A phenylalanine on one of the target's strands, flanked by other nonpolar side chains and facing a helix, is the landmark of this site. The target is a DUF6894 domain-containing protein from Rhizobium, possibly just one domain of it, and the binder is a nanobody. All structures and binding effects here are predictions; none come from measurements.

Target sequence: MVMTRFYFHIRHGDQVERDLEGIEFPSVQAAEQEALKAAREMVAELVMQGQRIQDKIFEIDDEDGNRVLAVPFLSTVID

Starting nanobody: QVQLQESGGGLVQAGGSLRLSCAASGNISSIFGFGWYRQAPGKEREFVAAIYSGGYTDYADSVKGRFTISRDNAKNTVYLQMNSLKPEDTAVYYCASSSGRYWGQGTQVTVSS

A model of the two together, with the target as the first chain:
Amino acid sequence: MVMTRFYFHIRHGDQVERDLEGIEFPSVQAAEQEALKAAREMVAELVMQGQRIQDKIFEIDDEDGNRVLAVPFLSTVID
Amino acid sequence: QVQLQESGGGLVQAGGSLRLSCAASGNISSIFGFGWYRQAPGKEREFVAAIYSGGYTDYADSVKGRFTISRDNAKNTVYLQMNSLKPEDTAVYYCASSSGRYWGQGTQVTVSS
Repeated sequence: MVMTRFYFHIRHGDQVERDLEGIEFPSVQAAEQEALKAAREMVAELVMQGQRIQDKIFEIDDEDGNRVLAVPFLSTVID
Repeated sequence: QVQLQESGGGLVQAGGSLRLSCAASGNISSIFGFGWYRQAPGKEREFVAAIYSGGYTDYADSVKGRFTISRDNAKNTVYLQMNSLKPEDTAVYYCASSSGRYWGQGTQVTVSS
């Protein structure tokens, strides 16, 4: 099985918190599932603490720096 | 603003176990990933283990099956359970966010033969 390293950067407005480690997955689809699960958990923690849900986006790059996914945190609670 | 504080290091005989803790002074629920790193004298800092929101974990090959990382957001703490320790595990262990923005000061682990 061939694994690719994906970098889960987080955008909030003009600010980007870069993921320096990355995570290996066998596919973009697997990386997307992790991003969705992570976003749901992070949003759920904010709600449990009585805090506003932040308008953040996972911007996921492959090893070559190509943007392969964008997963808005709000997409996990809307629709 | 997050501050990280490691604890639980010490001297242990080979084959023994230690549990490291990384206590955060801020809200860690907004931080995607945390990792443990180590640096032995005269060597480069190396990756040990990471845990991410969503529950994904990763380990360096040299510690797989022996070390377990876990995260308790309610206690603002990340743990590293180290079993079957070997002298080559001797190092200063650091807790850090996966972004590299937040680092602890390190805790010494010494494994005697």

Numbering runs sequentially along each chain, without an antibody scheme. Changes are always in the binder, and each variant is built on and compared with the current lead, initially the starting design.

The landmark is target F8, and F32 in the binder's CDR1 loop rests against it. CDR2 lies along target I23 and the helix, while CDR3 meets target E17 and L20.

Problem: If the binder carried S to L at position 29, Y to L at position 52 and G to Y at position 55, would its predicted binding get stronger?

Solution: No, it is predicted to weaken greatly, and no reliable pose emerges. In the lead, S29 hydrogen-bonds to target Q49, Y52 lies against target I23, and G55 grazes target E41. Leucine cannot make serine's side-chain bond, and tyrosine may crowd the CDR2 turn, but no change can be singled out.

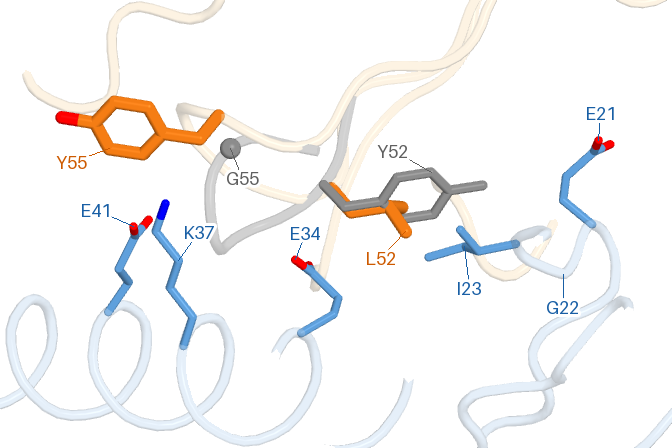
Y to L at position 52 and G to Y at position 55, overlaid on the earlier pose near target I23 and E41, with old side chains gray, new ones orange and target residues blue. Here and below, any dashes link polar atoms that lie close in one sampled model; some don't hold up in repeat predictions, and the text doesn't count them.

Problem: What do F to L at position 32, G to K at position 54 and S to Y at position 98 do to the modelled strength of the complex?

Solution: They weaken it sharply in the model, leaving the pose uncertain. The lead's F32 nestles among target F8, I23, A38 and F58. Its G54 backbone bonds to target K37 and E41, and its S98 backbone pairs with that of target L20. Any of these could be disturbed.

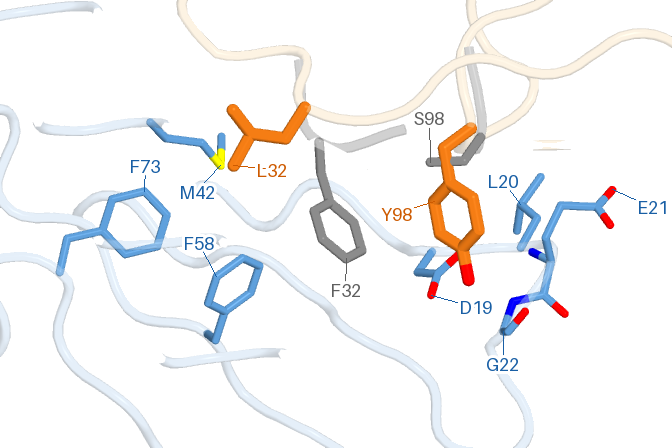
F to L at position 32 and S to Y at position 98, overlaid on the earlier pose near target L20 and F58.

Problem: With Y to A at position 56, is predicted binding stronger or weaker?

Solution: Weaker, by prediction. In CDR2, Y56 covers target I23 and F25. Alanine keeps F25, gives up I23, and gains packing and a backbone bond with target E34. Binder G54 trades its bond to target E41 for one to E34, and binder F32 loses target I23. The thinner cover over I23 may outweigh the new contacts.

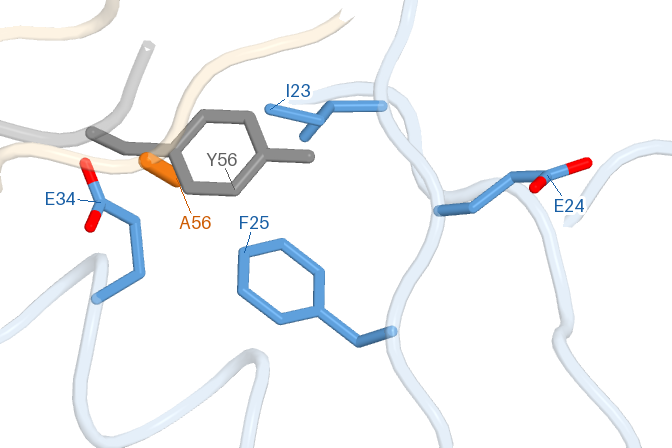
Y to A at position 56, with target I23, F25 and E34.

Problem: Do S to A at position 29, Y to A at position 56 and S to P at position 98 hurt predicted binding?

Solution: Yes, they are expected to hurt badly, and the binder has no dependable placement. The hydroxyl facing target Q49 and the ring over target I23 both disappear. Proline also lacks an amide hydrogen, which could upset backbone pairing with target L20.

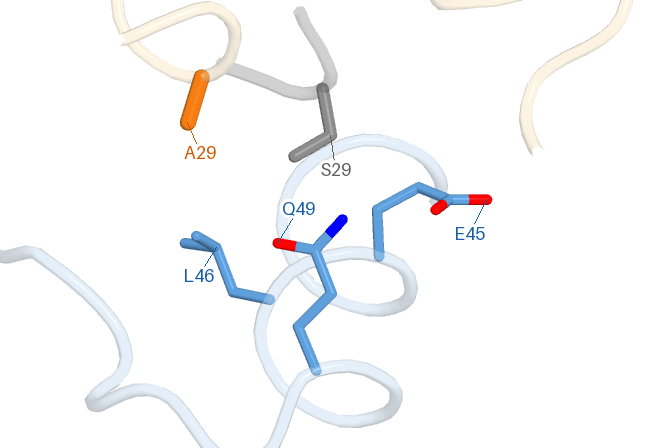
S to A at position 29, overlaid on the earlier pose beside target E45, L46 and Q49.

Problem: For predicted binding, is S to G at position 99 a gain, a loss or neutral?

Solution: A large predicted loss, with no trustworthy pose. S99 in CDR3 touches and hydrogen-bonds to target E17. Glycine removes the hydroxyl and adds flexibility, which may also loosen the neighbouring pairing of binder S98 with target L20.

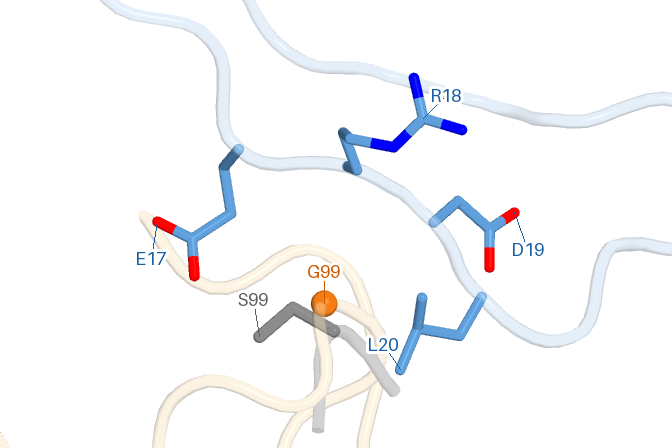
S to G at position 99, near target E17 and L20.

Problem: Would F to Y at position 32, S to P at position 53 and S to D at position 99 strengthen predicted binding?

Solution: No, it is computed to fall steeply, without a settled pose. In the lead, S53 fits against target A38 and M42, where proline could distort CDR2. Tyrosine brings a hydroxyl into nonpolar surroundings, and aspartate puts negative charge beside target E17. Their effects cannot be separated here.

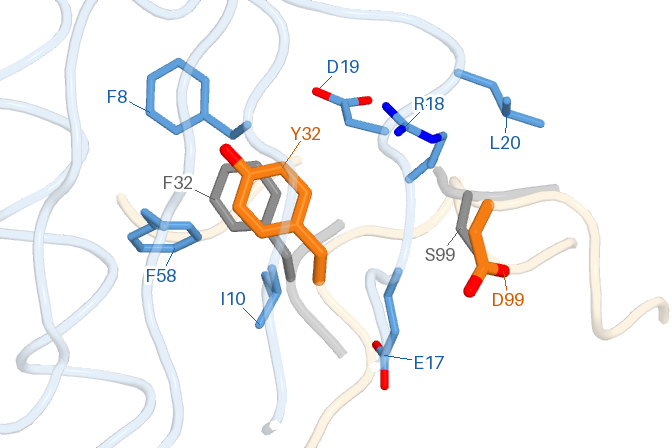
F to Y at position 32 and S to D at position 99, with target F8, E17 and F58.

Problem: What do F to Y at position 32, G to Y at position 55 and S to R at position 98 do to the modelled complex?

Solution: They are predicted to weaken it severely, and its geometry is unresolved. All the new residues are larger than those they replace beside target F8, E41 and L20, respectively. Crowding is plausible, but the contacts cannot confirm it.

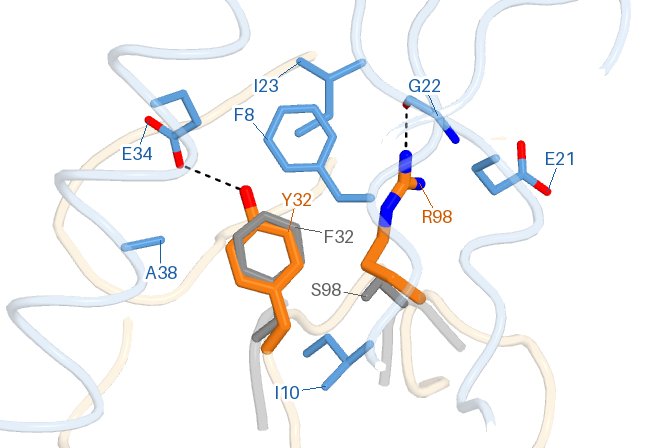
F to Y at position 32 and S to R at position 98, near target F8, E21 and I23.

Problem: Pick the word for predicted binding after S to A at position 29, S to A at position 53 and S to P at position 98: stronger or weaker?

Solution: Much weaker in the prediction, with no credible pose. Alanine seems compatible with target A38 and M42, but the other changes threaten the bonds to target Q49 and L20. Those recur from an earlier, similarly poor variant, so suspicion falls on them without isolating either.

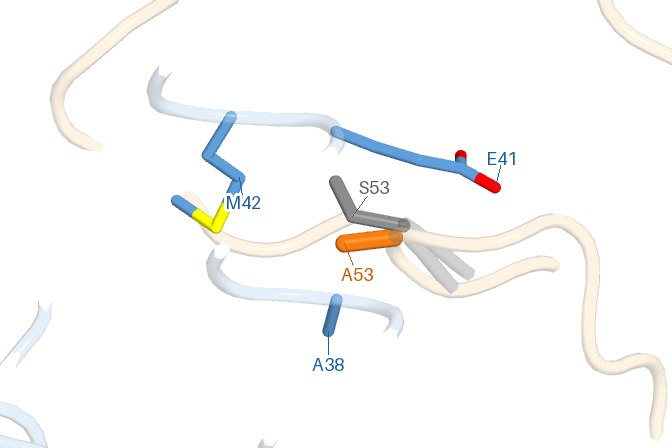
S to A at position 53, overlaid on the earlier pose beside target A38, E41 and M42.

Problem: Does D to N at position 58 hurt predicted binding?

Solution: No, it is predicted to help, and this variant becomes the current lead. Binder D58 has no stable target contact. Asparagine brushes target R5 and G22, and binder framework residue F47 now rests on target E21. Removing a negative charge may ease the approach to this acidic surface.

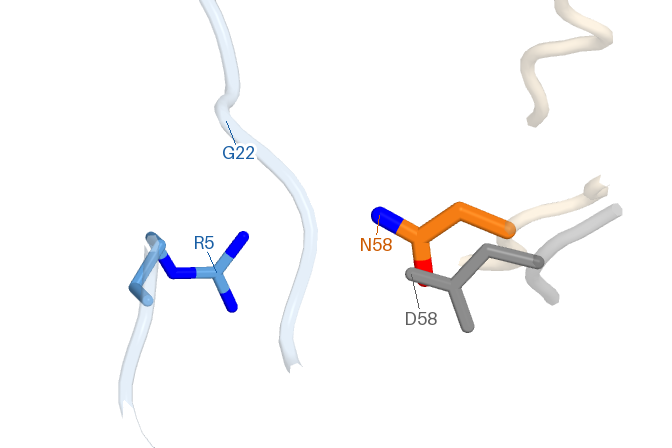
D to N at position 58, with target R5 and G22.

Problem: Label S to N at position 99 as a gain, a loss or neutral for predicted binding.

Solution: A heavy computed loss. Serine's hydrogen bond to target E17 disappears, and asparagine only skims target E17, R18 and L20. Since glycine also fares badly, the position seems to need a short hydroxyl at just this reach.

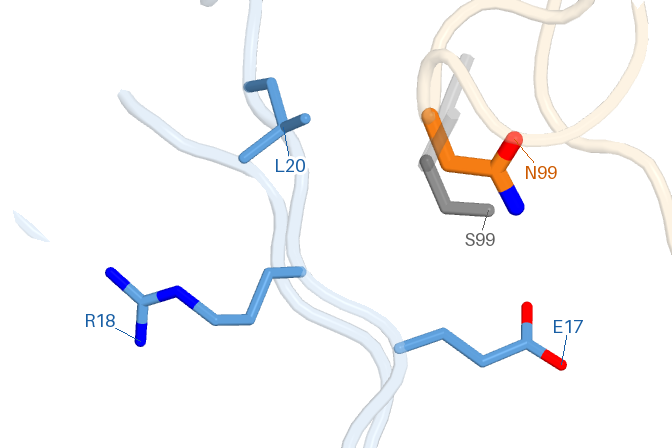
S to N at position 99, with target E17, R18 and L20.

Problem: If the binder carried only F to Y at position 32, would its predicted binding get stronger?

Solution: No, it is expected to weaken. Tyrosine keeps the ring's contacts with target F8, I23, A38, M42 and F58, and adds a hydrogen bond to target E34. However, binder Y37 loses its packing on target E21, and binder G54 its bond to target E41. Accommodating the hydroxyl may shift the binder at a cost the new bond cannot repay.

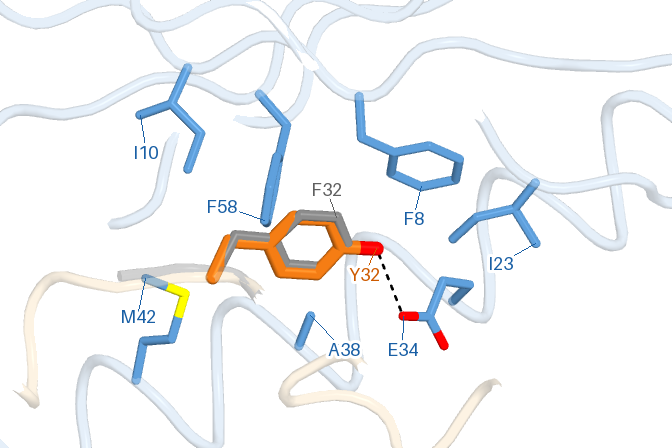
F to Y at position 32, among target F8, I23, E34 and F58.

Problem: What does S to R at position 29 do to the predicted strength of the complex?

Solution: It lowers the predicted strength considerably. In the current lead, this CDR1 serine sits against target E45 and L46 and hydrogen-bonds to target Q51. Arginine keeps only the E45 contact and forms no salt bridge despite the opposite charges. It is probably too long for serine's niche.

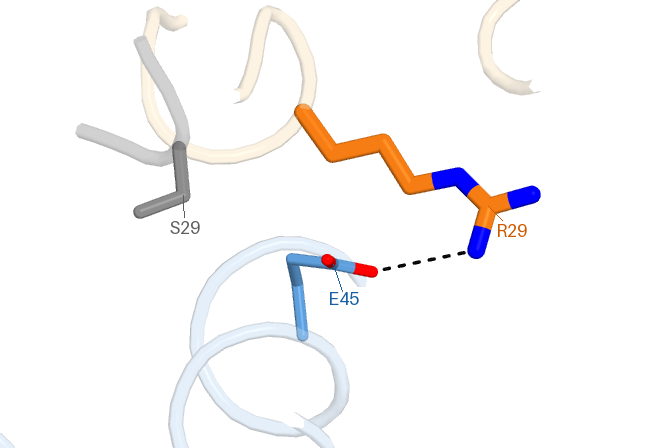
S to R at position 29 beside target E45, with the old binder overlaid on the new pose.

Problem: Is predicted binding stronger or weaker with G to D at position 54?

Solution: Far weaker, as modelled, and the pose is indeterminate. Glycine brings the CDR2 backbone close enough to bond with target K37 and E41. Aspartate probably crowds that helix and may be repelled by its glutamates.

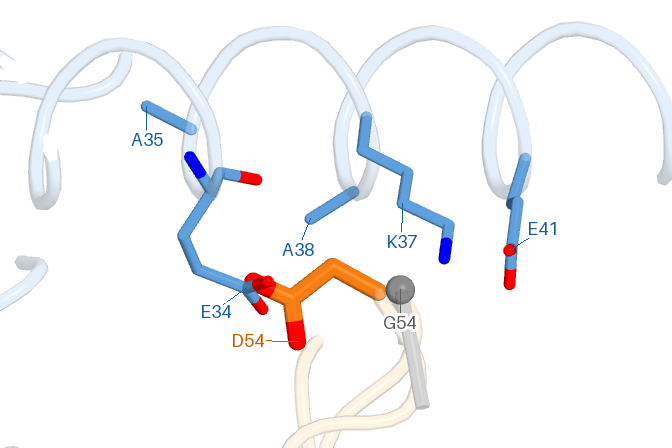
G to D at position 54, overlaid on the earlier pose near target E34, K37 and E41.

Problem: Does S to N at position 30 hurt predicted binding?

Solution: Yes, the prediction is that it hurts. This CDR1 serine lightly touches target M42 and K56, whereas asparagine hydrogen-bonds to K56. The contacts do not explain the decline, though an exposed hydrogen bond often adds little because it competes with water.

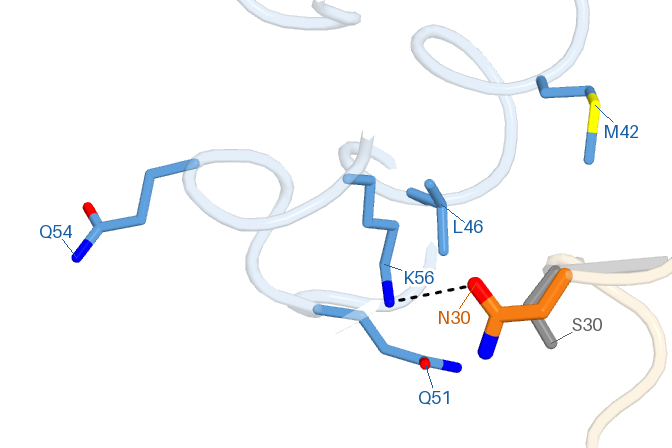
S to N at position 30, with target M42 and K56.

Problem: Does G to P at position 54 count as a gain, a loss or neutral for predicted binding?

Solution: A major predicted loss, with no convincing pose. Proline restricts the backbone that bonds to target K37 and E41. Because neutral proline and charged aspartate both do poorly, the likely shared cause is losing glycine's small size and conformational freedom.

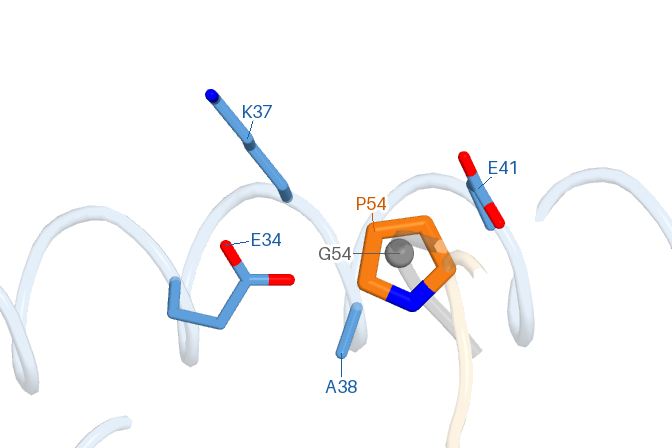
G to P at position 54, overlaid on the earlier pose near target K37, A38 and E41.

Problem: Would S to A at position 53, Y to A at position 56 and R to K at position 101 strengthen predicted binding?

Solution: Yes, it is predicted to get much stronger, and this variant becomes the current lead. A53 keeps serine's packing on target A38 and M42. A56 retains target I23, loses F25, and adds packing and a backbone bond with E34. In CDR3, arginine's salt bridge to target E17 gives way to a light lysine contact, while binder N58 gains a bond to the target G22 backbone.

A slimmer CDR2 may seat more closely, but no single change earns the credit. Alanine at position 56 alone is unfavorable in the starting design, so its context appears to matter.

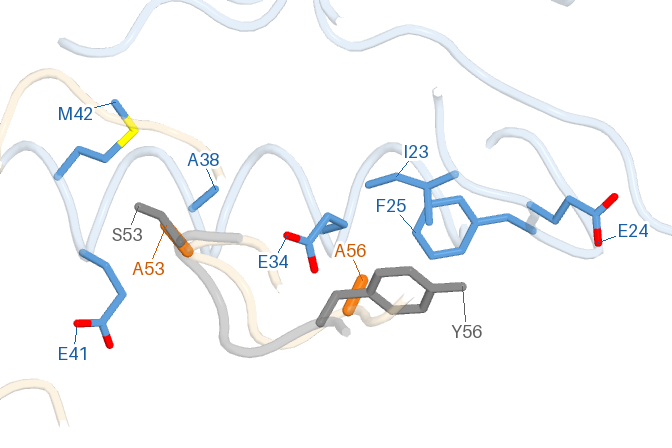
S to A at position 53 and Y to A at position 56, with target I23, E34, A38 and M42.

Problem: What does F to M at position 34 do to the computed strength of the complex?

Solution: It is predicted to strengthen it, making this variant the current lead. Neither side chain at this CDR1 position keeps contact with the target, so direct contacts offer no explanation. Flexible methionine may adjust the packing beneath the binder's loops.

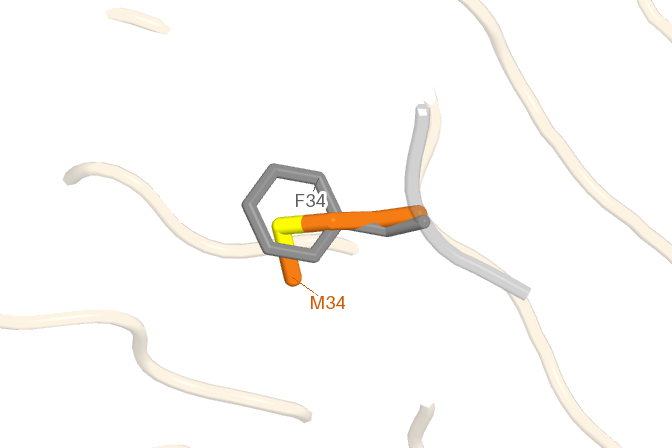
F to M at position 34, with no target residue near enough to draw.

This lead is the best design overall, carrying M34, A53, A56, N58 and K101. Its predicted binding is far stronger than the starting design's, and its interface is modelled with confidence.

Final nanobody: QVQLQESGGGLVQAGGSLRLSCAASGNISSIFGMGWYRQAPGKEREFVAAIYAGGATNYADSVKGRFTISRDNAKNTVYLQMNSLKPEDTAVYYCASSSGKYWGQGTQVTVSS

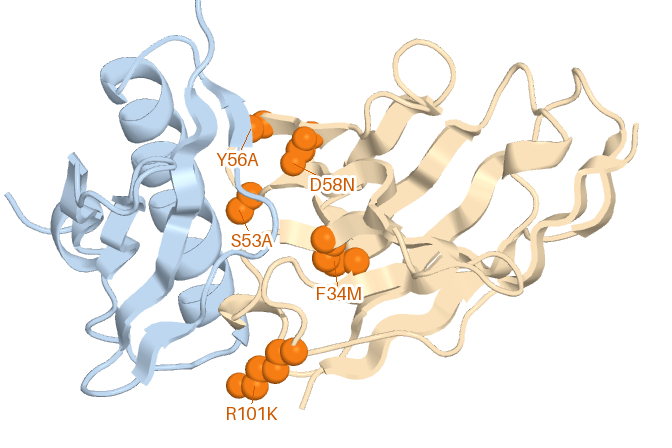
The final complex, with the target pale blue, the binder pale orange and side chains that differ from the start as orange spheres.

The predictions favor phenylalanine at binder position 32, set among target F8, I10, I23, A38, M42 and F58. Around it they favor a compact CDR2: A53 against target A38 and M42, and the backbones of G54, G55 and A56 bonding to target E34. In the final model, binder Y52 and A56 cover target I23, A56 also reaches target F25, and neutral N58 bonds to the target G22 backbone.

At the edges, the predictions favor a small serine at binder position 29 against target E45 and L46, and serines at positions 30 and 99. Binder Y37 and F47 hold target E21, S98 pairs with the target L20 backbone, and K101 forms a salt bridge with target E17 in the final model. Methionine is preferred at binder position 34, away from the contact surface.

They argue against replacing binder G54 or S99, lengthening S29 or S30, or adding a hydroxyl to F32. For predicted binding to this target, a close fit appears to matter more than an extra side-chain hydrogen bond.